Researcher: The target is very short patch repair endonuclease from a Chloroflexota bacterium.

Target sequence: MSSVKSRDTTPELSVRSAIHRMGFRYSLHDRGLAGTPDIVLNRLRKVIFVNGCFWHQHTDCAAADRPKSNREFWDNKLDENIHRDQRNLEILLSDGWDALTVWECEIGNKDKLATKLLGFIDARQELD

Starting binder: QPISKRKARILIRILQNVQDEELLKFVFAYIREADPRFVPPTGYETYEEGARLAIAWLREQLQ

Here is the predicted structure of the unmutated complex.
Amino acid sequence: MSSVKSRDTTPELSVRSAIHRMGFRYSLHDRGLAGTPDIVLNRLRKVIFVNGCFWHQHTDCAAADRPKSNREFWDNKLDENIHRDQRNLEILLSDGWDALTVWECEIGNKDKLATKLLGFIDARQELD
Amino acid sequence: QPISKRKARILIRILQNVQDEELLKFVFAYIREADPRFVPPTGYETYEEGARLAIAWLREQLQ
């Protein structure tokens, strides 16, 4: 059996499906953009990152709780990811891109996800 | 204490993004912190195989 199980669908696929259902065109992974965003809306100059809550340290999220053992390793590893994410966001914003982060814990609520995506796509890019 | 289904799902997501053997070993230690009955896999040839074995164990905890 080679089919992908629906419960094992990556968060990226869930977000792409939502955008497709809304009728928006997108490209995947533009290596010329800081952080190689998961989804690129070129005509809108908007990007979407689909981040795991643990690896990218989603604020106030239980899935981002850090291990109690090996703290030096984990703090160094996860803090480095946070700093890299911030640097990439700063580069994108300075280059005129608007960016949204969708966290994996947000994927299960389809209505909330759709609202978040529509709000981002429809927003004017002035202070974002 | 048995690992909760929620924590098992979190750990599966963590394993799905592991990209090297060193990191996999630290994730194994984290899984054991969450459930001391977890026995880290051995004898695998690639870190991807090791991650899949740990995911299989965690998926059994979801049933």

Modeller: All structures and binding effects here are computed and would need confirming by experiment.

Researcher: What does the binder edit Glu33Phe, in helix 2, do?

Modeller: It is predicted to impair binding severely. Glu33 lies against the target's Pro67 and Lys68, hydrogen bonding to the backbone of Lys68 and Ser69 and to the Ser69 side chain. Phenylalanine cannot make those bonds, which may be why the variant has no reliable placement. The starting design remains the running best.

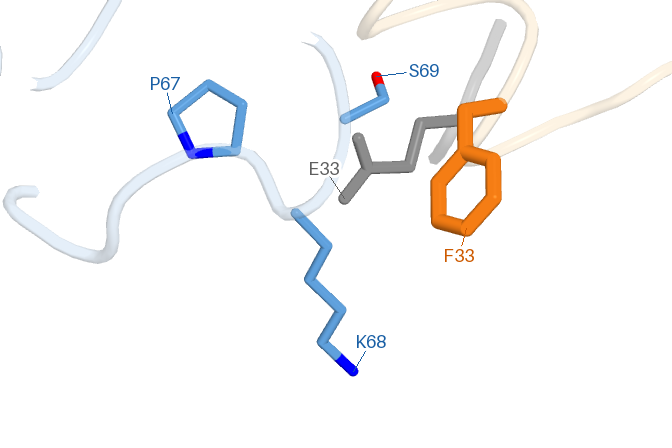
Glu33Phe is overlaid on the earlier pose, with the old side chain gray, the new one orange, and target residues Pro67, Lys68 and Ser69 blue. Dashes in these pictures mark polar contacts in a single prediction; the discussion ignores those that don't recur across predictions.

Researcher: How about Arg59Asn, in helix 3?

Modeller: Predicted binding is essentially unchanged, so the edit is not kept. The binder settles differently, but neither side chain consistently reaches the target.

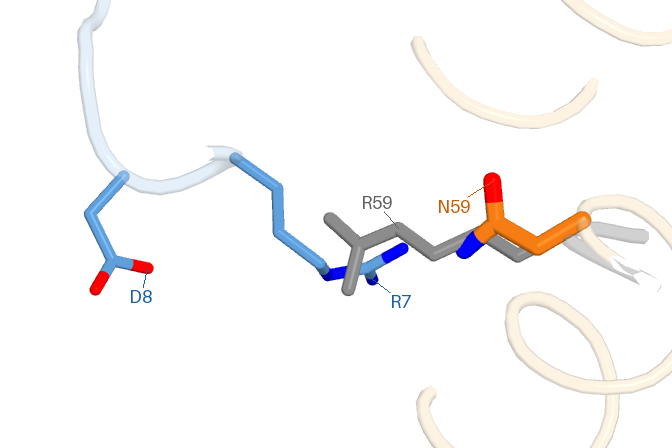
Arg59Asn is shown with the target's Arg7 and Asp8.

Researcher: And Ile10Met, in helix 1?

Modeller: Predicted binding is reduced, and Ile10 stays. Both residues meet the target's Ala63, so the contacts don't explain the loss. The binder does move, and flexible methionine may seat it less well than branched isoleucine.

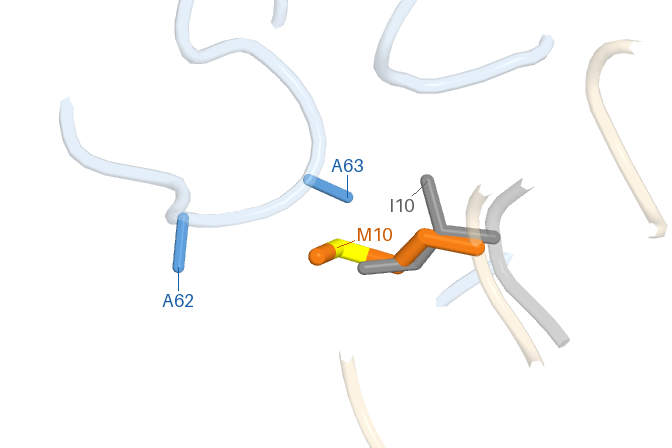
Ile10Met appears with the target's Ala62 and Ala63.

Researcher: What happens with Val18Ile, in the loop after helix 1?

Modeller: This edit is predicted to impair binding and is dropped. Val18 grazes the target's Trp55, whereas isoleucine makes no lasting contact, and the binder's Asn17 and Val27 also lose touch with that ring. The extra bulk may disturb the fit around it.

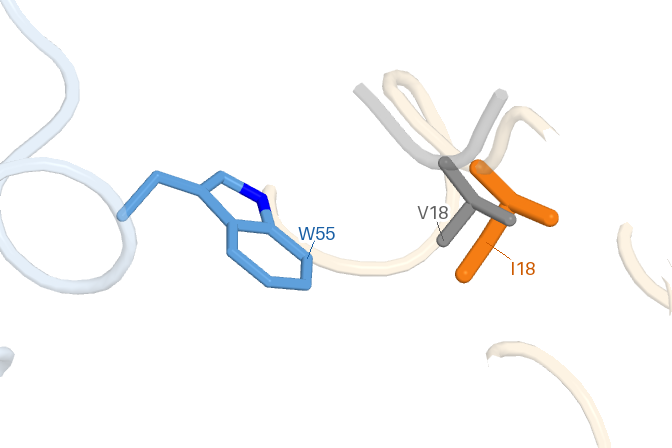
Val18Ile is drawn with the target's Trp55.

Researcher: The next step pairs Phe26Leu in helix 2 with Arg59Leu in helix 3. How does it fare?

Modeller: The pair reduces predicted binding, so neither is kept. Leu26 meets the target's Asn70, Phe73 and Trp74, as phenylalanine does, but the binder's Leu23, Val27 and Tyr30 lose the target's Lys77, Trp55 and Phe54, respectively. Position 59 stays out of contact, making the missing aromatic ring the likelier cause, though this step cannot separate the edits.

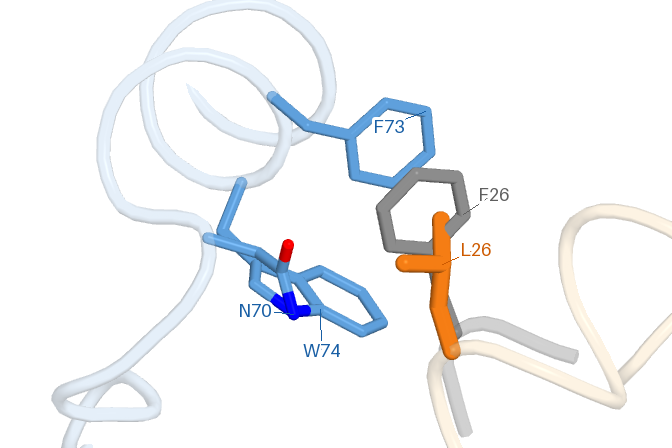
Phe26Leu is shown with target residues Asn70, Phe73 and Trp74.

Researcher: What about Ala29Arg with Tyr30Phe, both in helix 2?

Modeller: Predicted binding is greatly reduced, and both are discarded. In the running best, Ala29 skims the target's Asn70, while Tyr30 rests against the target's Phe54 and Pro67 and hydrogen bonds to its Asp65 backbone. Losing the tyrosine hydroxyl or crowding in an arginine could be responsible, but the variant's placement is too uncertain to tell.

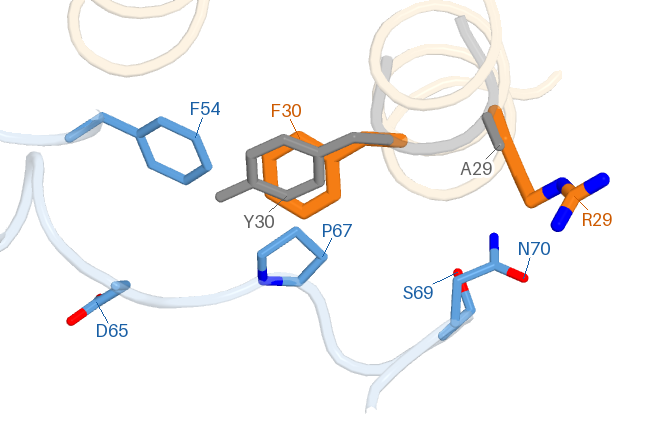
Tyr30Phe and Ala29Arg are overlaid on the earlier pose with target residues Phe54, Asp65, Pro67, Ser69 and Asn70.

Researcher: What does Ile14Phe do in helix 1?

Modeller: It is predicted to impair binding, so Ile14 stays. Isoleucine nestles against the target's Phe54 and Trp55, with a backbone hydrogen bond to Trp55. Phenylalanine keeps both neighbours and reaches the target's Val4, but the binder moves and that bond disappears. The binder's Asn17 and Val27 also lose Trp55, and its Leu23 loses the target's Lys77. The ring seems too bulky here.

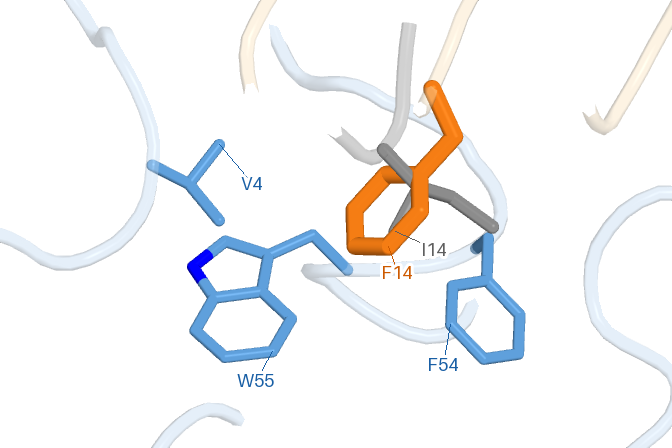
Ile14Phe appears with the target's Val4, Phe54 and Trp55.

Researcher: And Arg13Phe in helix 1 with Tyr30Met in helix 2?

Modeller: Together they sharply reduce predicted binding and are set aside. Arg13 touches the target's Pro11 and forms a salt bridge with its Glu104. Phenylalanine has no charge for that bridge, and methionine lacks the ring and hydroxyl that Tyr30 presents to the target. No dependable bound arrangement emerges, and either edit could be the cause.

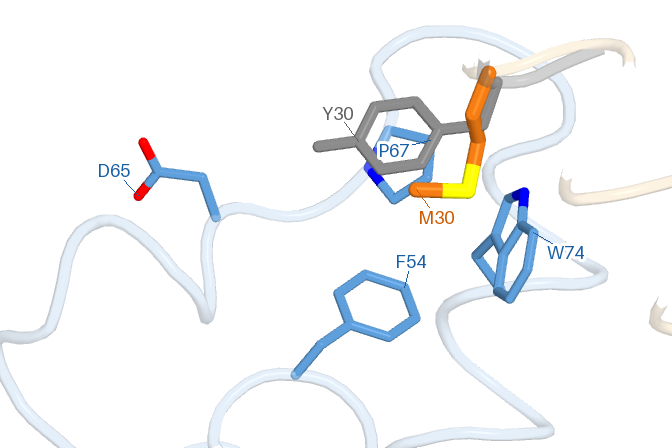
Tyr30Met is overlaid on the earlier pose with target residues Phe54, Asp65, Pro67 and Trp74.

Researcher: How does Phe26Ile fare on its own?

Modeller: Predicted binding is greatly reduced, so Phe26 remains. The variant cannot be placed with confidence. Isoleucine branches close to the backbone and probably cannot match a flat ring against the target's Asn70, Phe73 and Trp74. Being hydrophobic appears not to be enough.

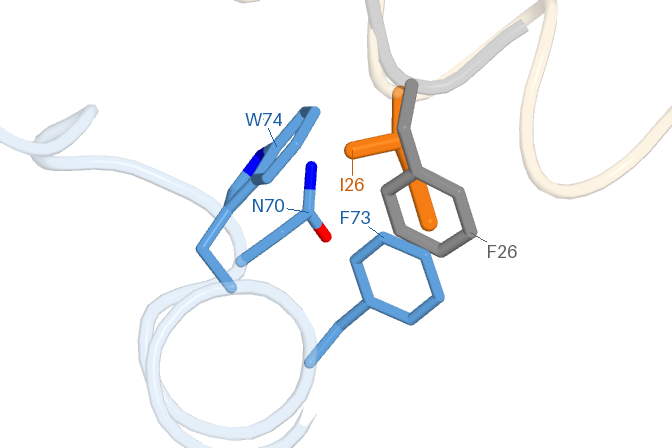
Phe26Ile is drawn with the target's Asn70, Phe73 and Trp74.

Researcher: What about Ala29Asn with Glu33Pro, in helix 2?

Modeller: These are predicted to impair binding severely, and neither is adopted. Proline removes the carboxylate that engages the target's Lys68 and Ser69, and it can also distort a helix. That fits the Glu33Phe result, but there is no trustworthy pose to inspect, and Asn29 may contribute.

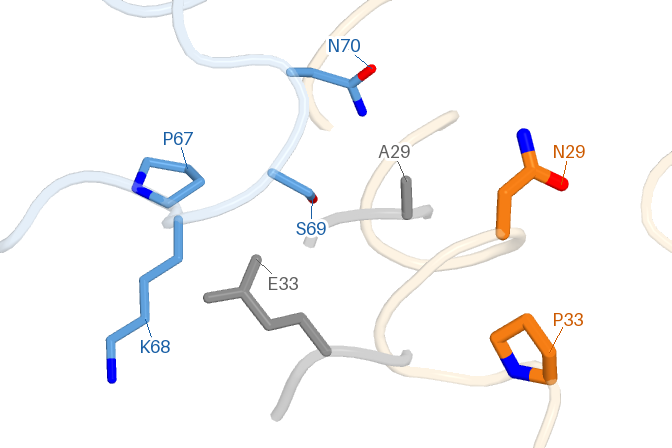
Glu33Pro and Ala29Asn are overlaid on the earlier pose with target residues Pro67, Lys68, Ser69 and Asn70.

Researcher: What happens with Arg13Ser in helix 1 and Arg52Glu in helix 3?

Modeller: Predicted binding is greatly improved, and this becomes the running best. Ser13 hydrogen bonds to the target's Glu104, replacing arginine's salt bridge and giving up the target's Pro11. The binder repositions, and its Tyr30 loses the bond to the target's Asp65 backbone, so that bond seems dispensable. Position 52 has no consistent contact before or after this step. A small polar residue at 13 may allow better seating, or shedding positive charge may suit a site bearing lysines and arginines. Neither edit can be credited alone.

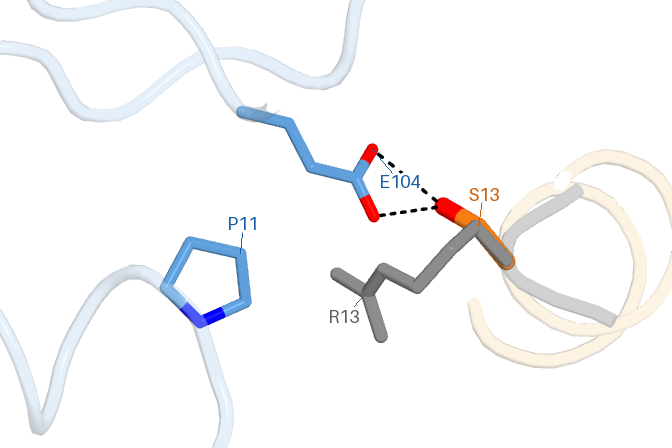
Arg13Ser is shown with the target's Pro11 and Glu104.

Researcher: On that design, what does Leu23Glu do in helix 2?

Modeller: It is predicted to improve binding and joins the running best. Leucine contacts the target's Trp55, Phe73, Trp74 and Lys77. Glutamate keeps Trp55 and Lys77 and adds a salt bridge to the lysine. The binder's Glu22 now meets Phe73, while its Asn17 leaves Trp55. The charge pairing plausibly outweighs the lost hydrophobic contact.

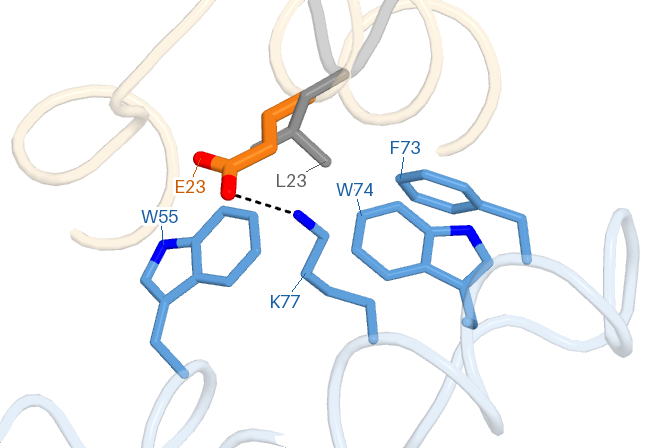
Leu23Glu appears with target residues Trp55, Phe73, Trp74 and Lys77.

Researcher: How about Gln16Glu in helix 1 with Phe26His in helix 2?

Modeller: Predicted binding is about the same, so the running best stands. Histidine keeps the contacts with the target's Asn70, Phe73 and Trp74, suggesting another flat ring can serve. Gln16 only brushes the target's Ser6, whereas Glu16 brings a like charge near the target's Glu104. The binder's Glu33 also slips off the target's Pro67. Opposing effects could be cancelling.

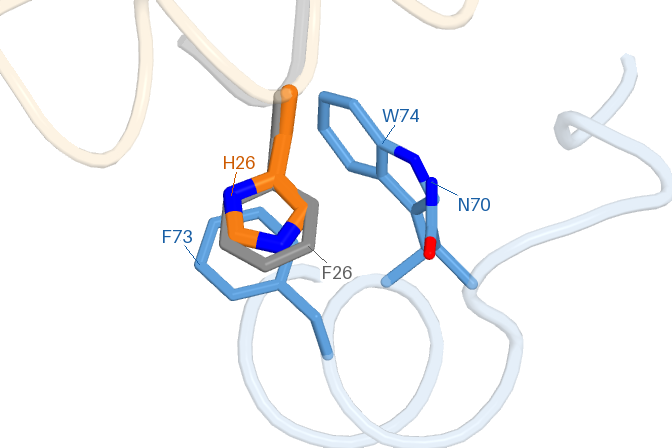
Phe26His is drawn with the target's Asn70, Phe73 and Trp74.

Researcher: And Ala29Tyr in helix 2 with Glu52Gln in helix 3?

Modeller: They leave predicted binding essentially unchanged and are not kept. Tyrosine, like alanine, only skims the target's Asn70. In the running best, Glu52 now rests against the target's Val4, and glutamine does likewise, so that contact seems not to need a charge.

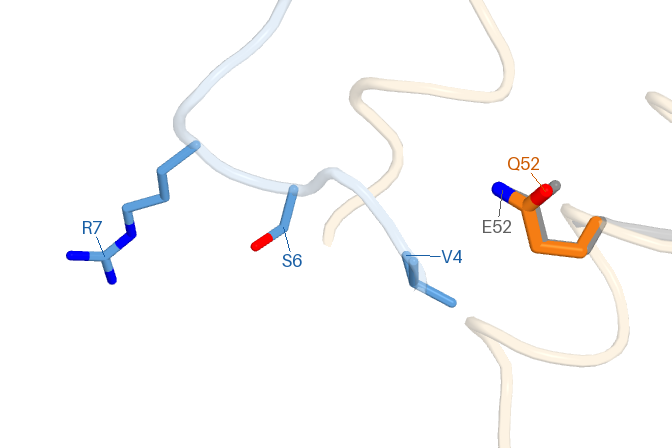
Glu52Gln is shown with the target's Val4, Ser6 and Arg7.

Researcher: What does Glu23Gly do in helix 2?

Modeller: Predicted binding is reduced, so Glu23 stays. Glycine gives up the target's Trp55 and Lys77 and merely grazes its Phe73. As the binder moves, its Val18 meets Trp55 and its Asp20 takes over the Lys77 salt bridge, while its Glu33 loses the target's Pro67. The replacements apparently fall short, and glycine may also loosen the helix.

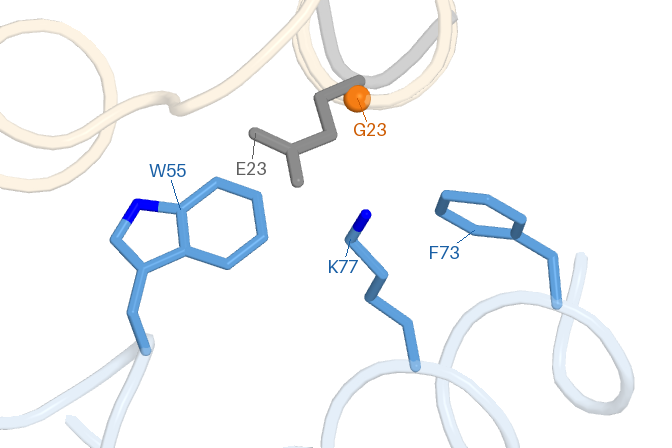
Glu23Gly appears with the target's Trp55, Phe73 and Lys77.

Researcher: What about Gln19Lys, in the loop, with Phe26His?

Modeller: Predicted binding holds about level, and neither is carried forward. Neither residue at 19 engages the target consistently. His26 again keeps phenylalanine's partners, and the binder's Glu33 again loses the target's Pro67. A similar result with a different companion edit supports the inference that histidine is tolerated.

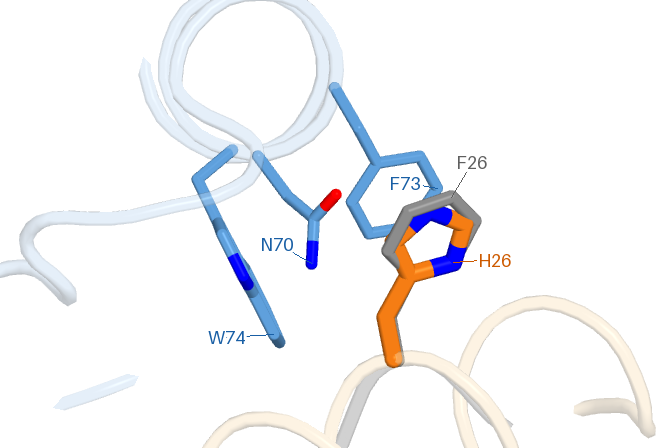
Phe26His is shown with target residues Asn70, Phe73 and Trp74.

Researcher: And Gln16Ser, in helix 1?

Modeller: There is no clear change in predicted binding, so Gln16 stays. Serine loses only a glancing contact with the target's Ser6, which probably contributes little.

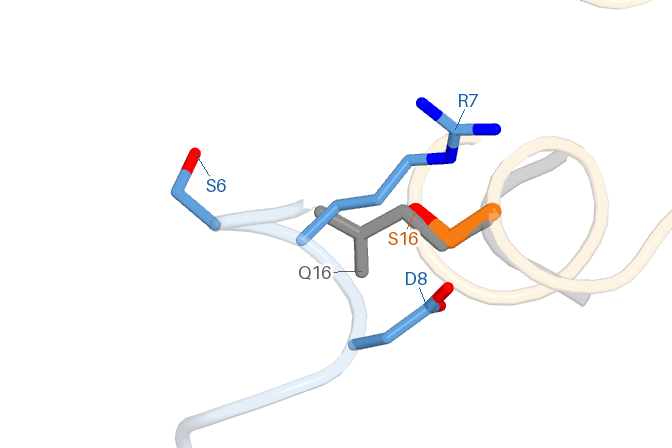
Gln16Ser is drawn with the target's Ser6, Arg7 and Asp8.

Researcher: Which design is best overall?

Modeller: The one carrying Arg13Ser, Leu23Glu and Arg52Glu. Its predicted binding is greatly improved over the start, and its interface is modelled with confidence.

Final binder: QPISKRKARILISILQNVQDEEELKFVFAYIREADPRFVPPTGYETYEEGAELAIAWLREQLQ

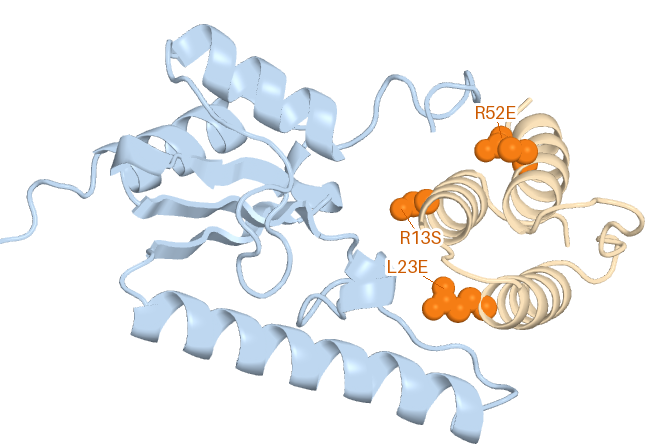
The final complex shows the target in pale blue and the binder in pale orange, with side chains that differ from the start as orange spheres.

Researcher: What does this target want from a binder?

Modeller: The predictions favor a close fit to the target's aromatic residues: the binder's Ile14 against Phe54 and Trp55, its Val27 against Trp55 and Trp74, and a flat ring at 26, phenylalanine or histidine, against Phe73 and Trp74. The binder's Ile10 and Tyr30 extend that surface to the target's Ala63 and Pro67.

Around this core, they favor glutamate at 33 for the target's Lys68 and Ser69, glutamate at 23 for its Lys77, and serine at 13 for its Glu104, though serine's gain is seen only alongside Arg52Glu. Binder positions 16, 19 and 59 look more permissive. The predictions argue against methionine at 10, extra bulk at 14 or 18, glycine at 23, aliphatic residues at 26, and phenylalanine or proline at 33. Replacing Tyr30 also looks risky, although that evidence comes only from paired edits.